User: The target is a large polyvalent protein-associated domain-containing protein from Eubacteriales, possibly just one domain of it.

Target sequence: MNEEEKTLNLDDVKFLLEKIHAAQQAGNHVIFRHSNYSTEVIAMEGEISEEKEWDKQFYMHNNAPEEQKATYNECILYLEKLAGEKHDN

Starting minibinder: MTPEERELVRKQIREAKIELKAFLKIIAMLERELAAEGSSKIRANIIKNIARQKQDYISIGEELIELLKMQ

Computed backbone of the complex, before any changes:
């Protein structure tokens, strides 16, 4: 597997961060980790609490480019849902 | 410590606990992928990623210990 095929590019990461921020502004808790090897998003609807587990965990690593892209797209859709559900667009 | 600072520490503790659980699930997933992978190059990449996740787990655990001392 070639290095150039396995990491989200800068524009992908920027767009992801915009969606994370929008979900956070809508009242949800979102954790983001990004390294040379992977990107992870942990999201929960509403505020963080002891009684609540996360609702979604998206892990995007360099094992396969298509799987990484599919997970990224699912993550974006979920974050958009969190941001839109709080606003009732 | 003010009540506001104490509440922030409590939330940071919960966040760290969530991150630790998330690391364990990722490591378990990567170990399953490693067990099923036959390509030596891909296996080497999975092994490297497991090691990085374990190091991050340790780092977050150390942060949790420091936060617990602040309670």
């Amino acid at each position: 597997m070639n290095e150039e095929e396995k990491t989200l590019n800068l524009d992908d990461v920027k767009f992801l961060l915009e969606k994370i921020h929008a979900a956070q502004q809508a009242g949800n808790h979102v954790i983001f980790r990004h390294s040379n090897y992977s990107t992870e998003v942990i999201a929960m609807e509403g505020e963080i609490s002891e009684e609540k587990e996360w609702d979604k965990q998206f892990y995007m690593h360099n094992n396969a480019p298509e799987e990484q892209k599919a997970t990224y797209n699912e993550c974006i859709l979920y974050l958009e849902k969190l941001a839109g559900e709080k606003h009732d667009n | 410590m003010t009540p506001e600072e104490r509440e922030l520490v409590r939330k940071q503790i919960r966040e760290a606990k969530i991150e630790l659980k998330a690391f364990l699930k990722i490591i378990a997933m990567l170990e399953r992928e490693l067990a099923a992978e036959g390509s030596s190059k891909i296996r080497a990449n999975i092994i490297k990623n497991i090691a990085r996740q374990k190091q991050d787990y340790i780092s977050i655990g150390e942060e949790l210990i420091e936060l617990l001392k602040m309670q």

Where does the binder sit?

Reply: Its two helices lie against the target's strands and adjoining loops. The target offers nonpolar and aromatic surface at I31, Y37, I42, I48, W54 and Y59, among charged residues such as R33, E50 and E53. All structures and binding outcomes here are computed rather than measured. Each candidate is compared with the parent, the best design so far.

User: What happens with E to H at position 15 and L to Y at position 30?

Reply: Predicted affinity falls. In the parent's first helix, E15 hydrogen-bonds to target H29 and touches I31, while L30 rests on target Y59. The candidate cannot be placed reliably, so its contacts offer no explanation.

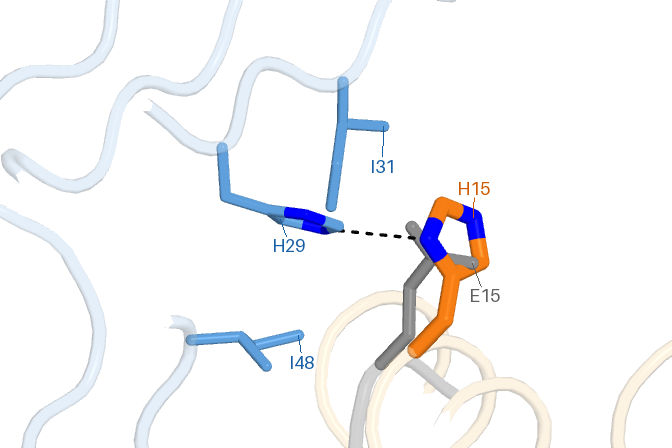
E to H at position 15, with the old side chain gray, the new one orange, and target H29, I31 and I48 blue. Only one of the repeated predictions is pictured each time, with dashes for its possible hydrogen bonds; some don't hold up in repeat predictions, and the text doesn't count them.

User: And Q to R at position 53?

Reply: Predicted affinity holds level, and the parent stays. This second-helix glutamine hydrogen-bonds to target Y59, whereas arginine only grazes target R33, S38 and Y59. That bond appears dispensable.

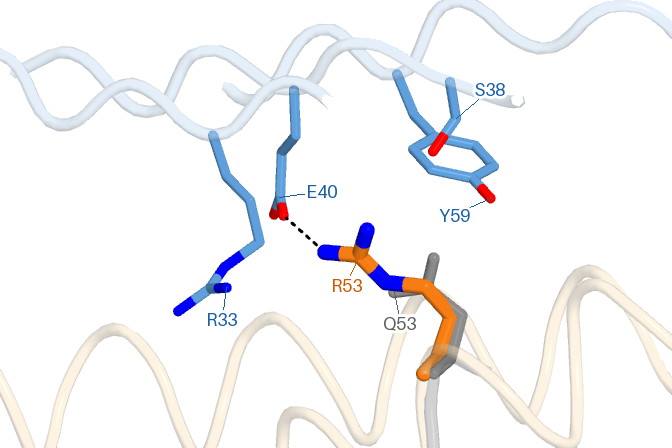
Q to R at position 53, near target R33, S38 and Y59.

User: What about N to Y at position 49 with Q to L at position 53?

Reply: This is a poorer predicted binder. Both original amides hydrogen-bond to target Y59. Replacing them together may be costly, but the candidate's placement is too uncertain to tell.

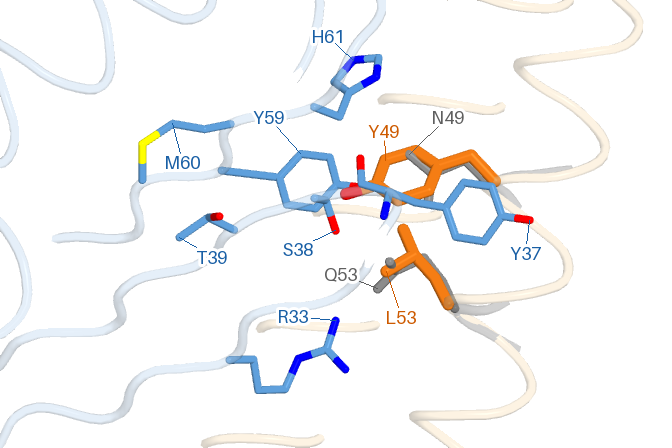
N to Y at position 49 and Q to L at position 53, overlaid on the parent's pose near target Y37 and Y59.

User: K to W at position 21, with A to I at position 22?

Reply: The pair lowers predicted affinity. Binder K21 forms a salt bridge with target E53 and lies on W54, while binder A22 nestles against target I42 and W54. Larger residues may crowd this patch, though no dependable pose confirms it.

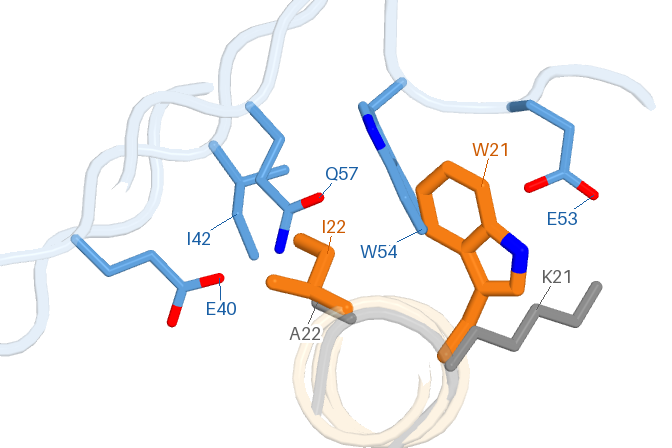
K to W at position 21 and A to I at position 22, overlaid on the parent's pose near target I42, E53 and W54.

User: How does R to E at position 52 fare?

Reply: Predicted affinity rises, and this becomes the parent. Glutamate keeps arginine's contact with target Y37 and adds a hydrogen bond to target S35. A carboxylate is a good acceptor for a serine hydroxyl, which may explain the gain.

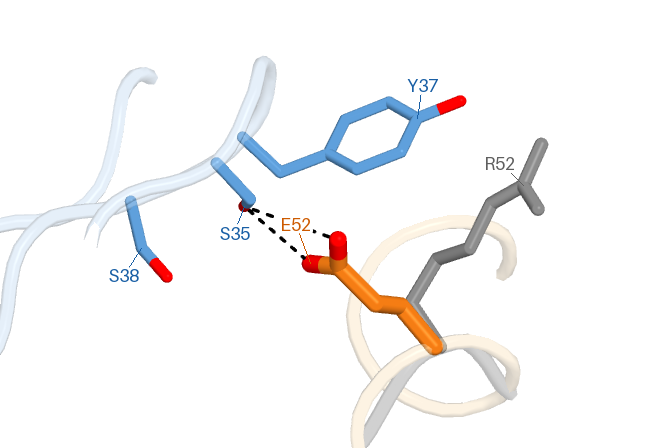
R to E at position 52, near target S35 and Y37.

User: And R to L at position 14?

Reply: It makes a better predicted binder and is carried forward. Arginine bonds to the backbone of target S49 and K52 and pairs with E53. Leucine gives those up but still lies along target I48, S49 and E50. A nonpolar side chain probably costs less to withdraw from water here.

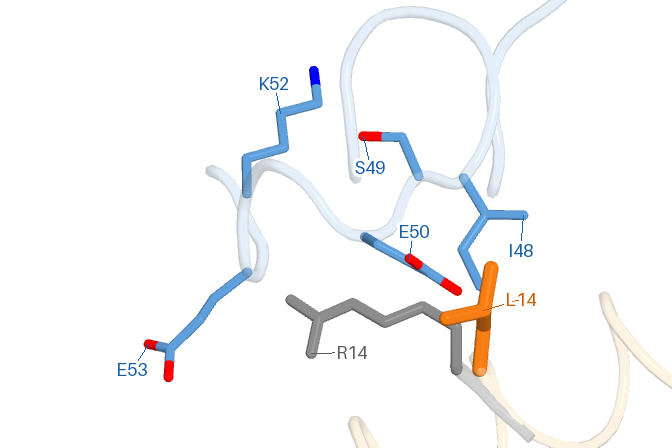
R to L at position 14, near target I48, S49 and E50.

User: What does E to Q at position 19 do?

Reply: Predicted affinity is much the same, so the parent stands. Both residues touch target I31, and a salt bridge to target R33 becomes a hydrogen bond. The charge seems optional.

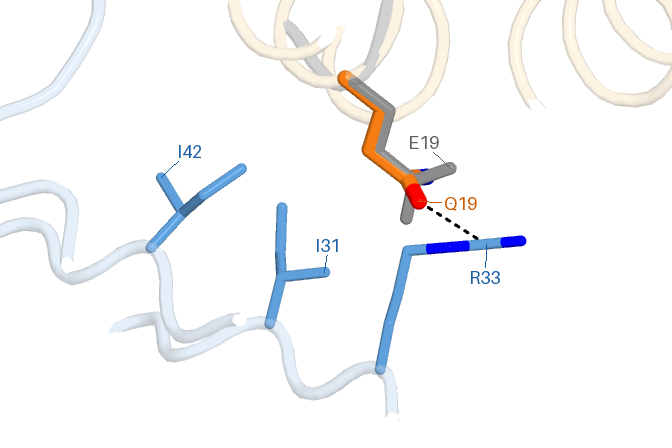
E to Q at position 19, near target I31 and R33.

User: I to V at position 26, together with K to A at position 48?

Reply: Predicted affinity rises, and both swaps are kept. Valine retains target Y59 but loses isoleucine's reach to E40 and Q57. Alanine settles against target Y37, where lysine has no lasting partner. That may offset the lost packing, but neither swap is tested alone.

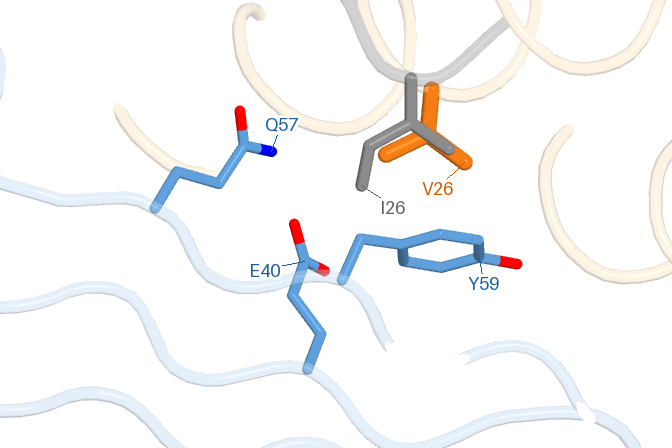
I to V at position 26, near target E40, Q57 and Y59.

User: What about I to R at position 18 and N to S at position 49?

Reply: The result is a poorer predicted binder. Arginine keeps target W54 and bonds to the loop backbone, but abandons isoleucine's packing against target M44, I48 and E53. Serine loses asparagine's hydrogen bond to target Y59 and only skims Y37. Either loss could matter.

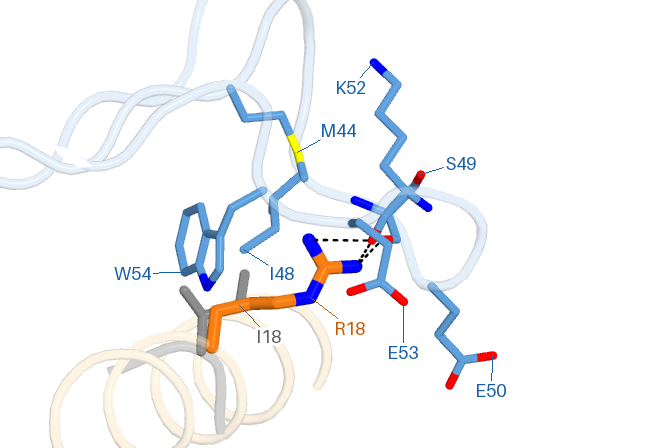
I to R at position 18, near target M44, I48 and W54.

User: And L to I at position 14?

Reply: Predicted affinity hardly moves, and leucine stays. Both isomers cover target I48, S49 and E50, suggesting this loop tolerates either branching pattern.

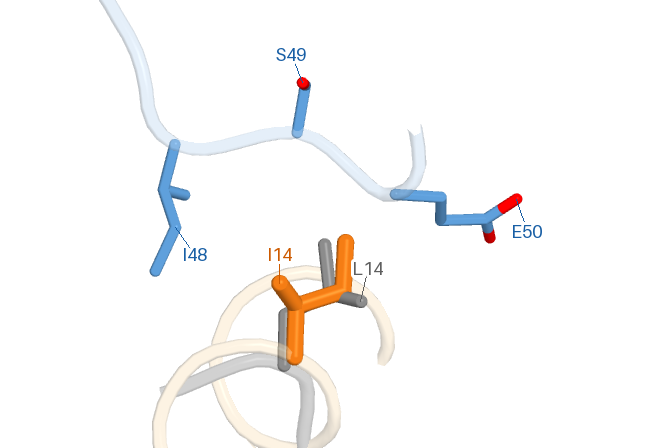
L to I at position 14, near target I48, S49 and E50.

User: F to I at position 23, with N to H at position 49?

Reply: This is a comparable predicted binder, so neither swap is adopted. Isoleucine leans on target R33 as phenylalanine does. Histidine preserves the contact with target Y37 and the bond to Y59, adding packing against Y59 and H61. Elsewhere, binder E19 loses its salt bridge, so gains and losses may cancel.

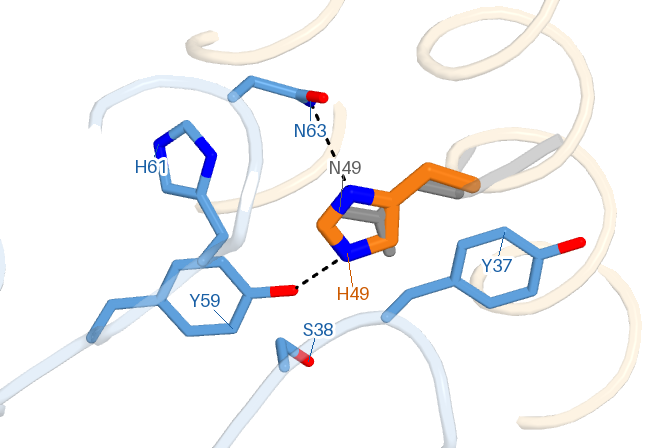
N to H at position 49, near target Y37, Y59 and H61.

User: How about R to K at position 6 and L to K at position 68?

Reply: Predicted affinity is essentially unchanged, and the parent remains. Neither position engages the target consistently, before or after.

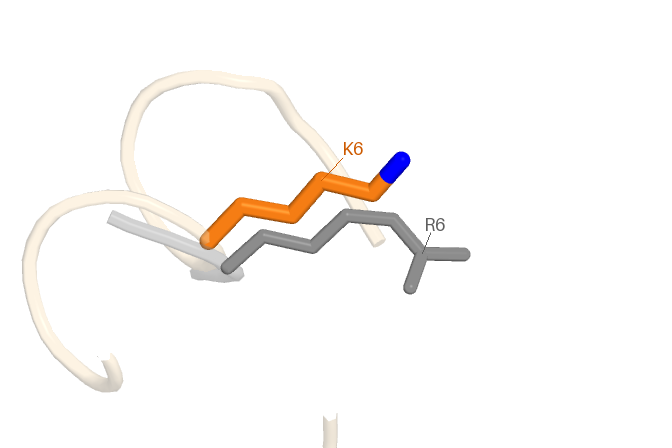
R to K at position 6, with no target residue close enough to draw.

User: F to I at position 23, with V to I at position 26?

Reply: Together they give a better predicted binder, the new parent. Position 23 still meets target R33, while the restored isoleucine reaches target E40 as well as Y59. Binder A22 regains target I42 and its backbone bond to Q57, and binder Q53 bonds to target R33. The helix may sit more snugly, though the credit belongs to the pair.

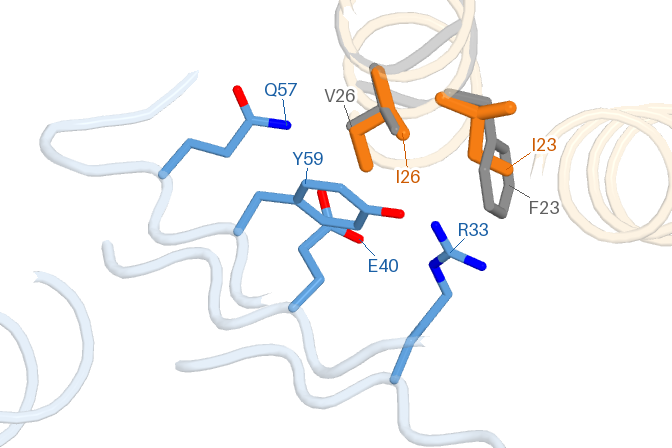
F to I at position 23 and V to I at position 26, near target R33, E40 and Y59.

User: What about E to Q at position 19 with K to V at position 25?

Reply: Predicted affinity rises, and both are carried forward. Glutamine keeps the contact with target I31. Lysine rests on target W54, whereas valine only brushes W54 and Q57, so the contacts do not explain the gain. Glutamine's earlier neutral result points toward valine, but comes from a different parent.

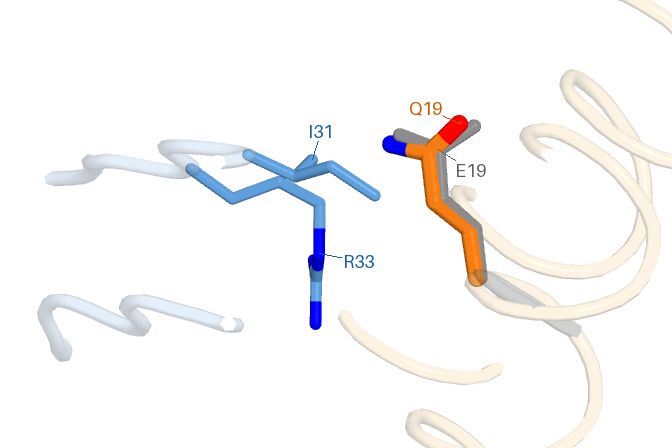
E to Q at position 19, near target I31 and R33.

User: N to W at position 49, with Q to S at position 53?

Reply: Predicted affinity falls sharply. Tryptophan spreads over target Y37, H61, N62 and N63 but lacks asparagine's bond to Y59, and serine loses glutamine's bond to target R33. Broader contact apparently cannot make up for these losses.

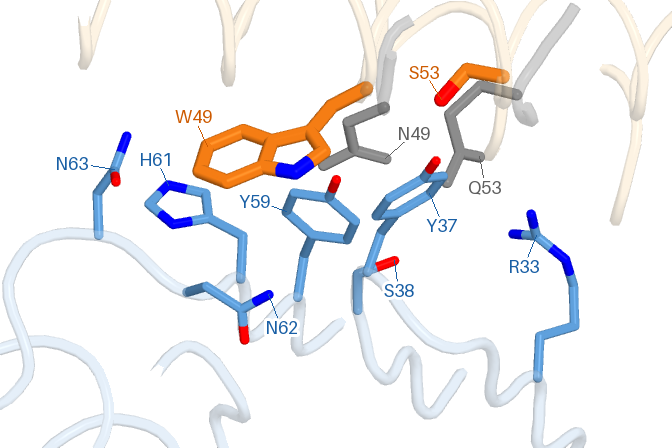
N to W at position 49 and Q to S at position 53, near target R33, Y37 and Y59.

User: And E to D at position 15 with I to T at position 26?

Reply: This is a far poorer predicted binder. The shorter aspartate keeps target H29 and I31 but misses I48. Threonine keeps target Y59 and bonds to Q57, yet loses E40. Binder I18 also loses contacts, so looser packing is a plausible cause.

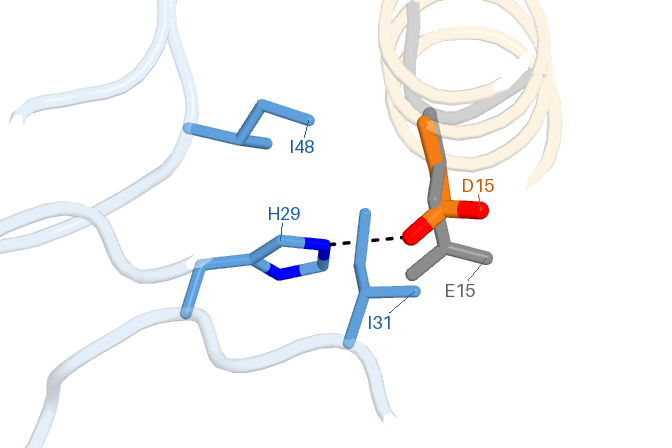
E to D at position 15, near target H29, I31 and I48.

User: I to V at both position 23 and position 46?

Reply: Predicted affinity falls. Shortening position 23 nearly removes its contact with target R33, while position 46 scarcely reaches target N63 either way. Binder N49 also loses hold of target Y37 and Y59, which may contribute.

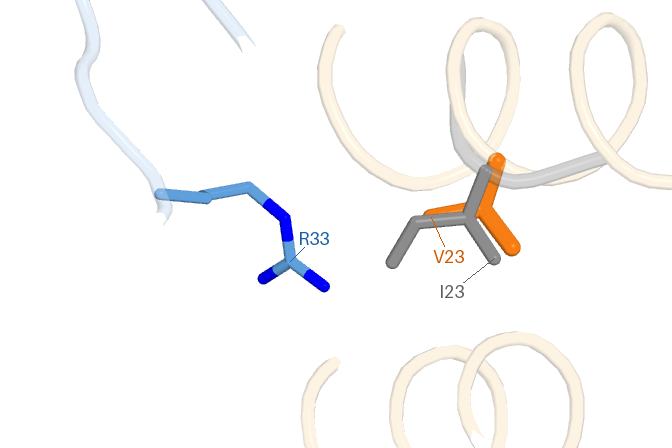
I to V at position 23, near target R33.

User: What does I to R at position 46 do?

Reply: It leaves predicted affinity about level and is not kept. Isoleucine grazes target N63, while the longer arginine lies against target H61 with no evident benefit.

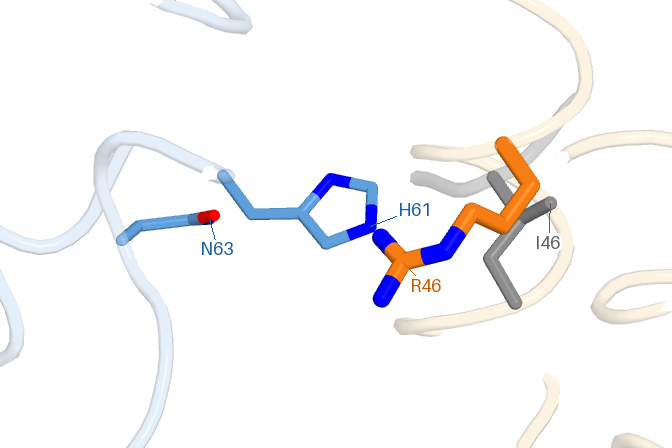
I to R at position 46, near target H61 and N63.

User: And I to L at position 26?

Reply: Predicted affinity falls steeply. Leucine touches target E40 and Y59 just as isoleucine does, but binder A22 loses its backbone bond to target Q57. The favorable valine candidate also lacks that bond, so its loss is an incomplete explanation. Branching next to the backbone, shared by valine and isoleucine, may fit better.

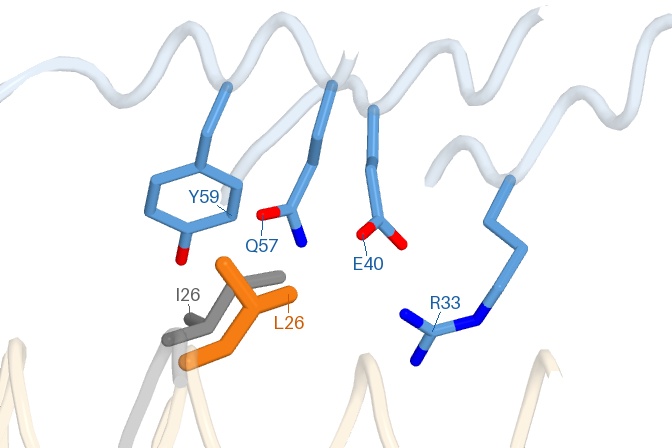
I to L at position 26, near target E40, Q57 and Y59.

User: Which design comes out best?

Reply: The candidate that adds Q19 and V25, a far better predicted binder than the start, with a confidently modelled interface. It also carries L14, I23, A48 and E52.

Final sequence: MTPEERELVRKQILEAKIQLKAILVIIAMLERELAAEGSSKIRANIIANIAEQKQDYISIGEELIELLKMQ

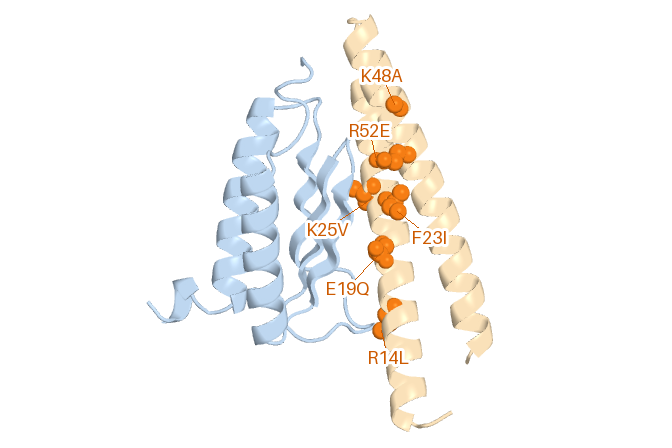
The final complex, with the target pale blue, the binder pale orange, and side chains that differ from the start as orange spheres.

User: What does this target want from a binder?

Reply: On the first helix, the predictions favor closely fitted nonpolar side chains: leucine or isoleucine at 14 against the target's I48 loop, I18 and a small A22 by target I42 and W54, I23 on target R33, and I26 on target E40 and Y59. Alongside them, binder E15 and K21 partner target H29 and E53.

On the second helix, they favor glutamate at 52 for target S35, a compact hydrogen-bonding residue at 49 for target Y59, and possibly alanine at 48 beside target Y37.

They clearly disfavor leucine at 26. With less certainty, because the swaps come in pairs, they also discourage arginine at 18, bulk at 21 and 22, tyrosine or tryptophan at 49, threonine at 26, and shorter side chains at 15 and 23.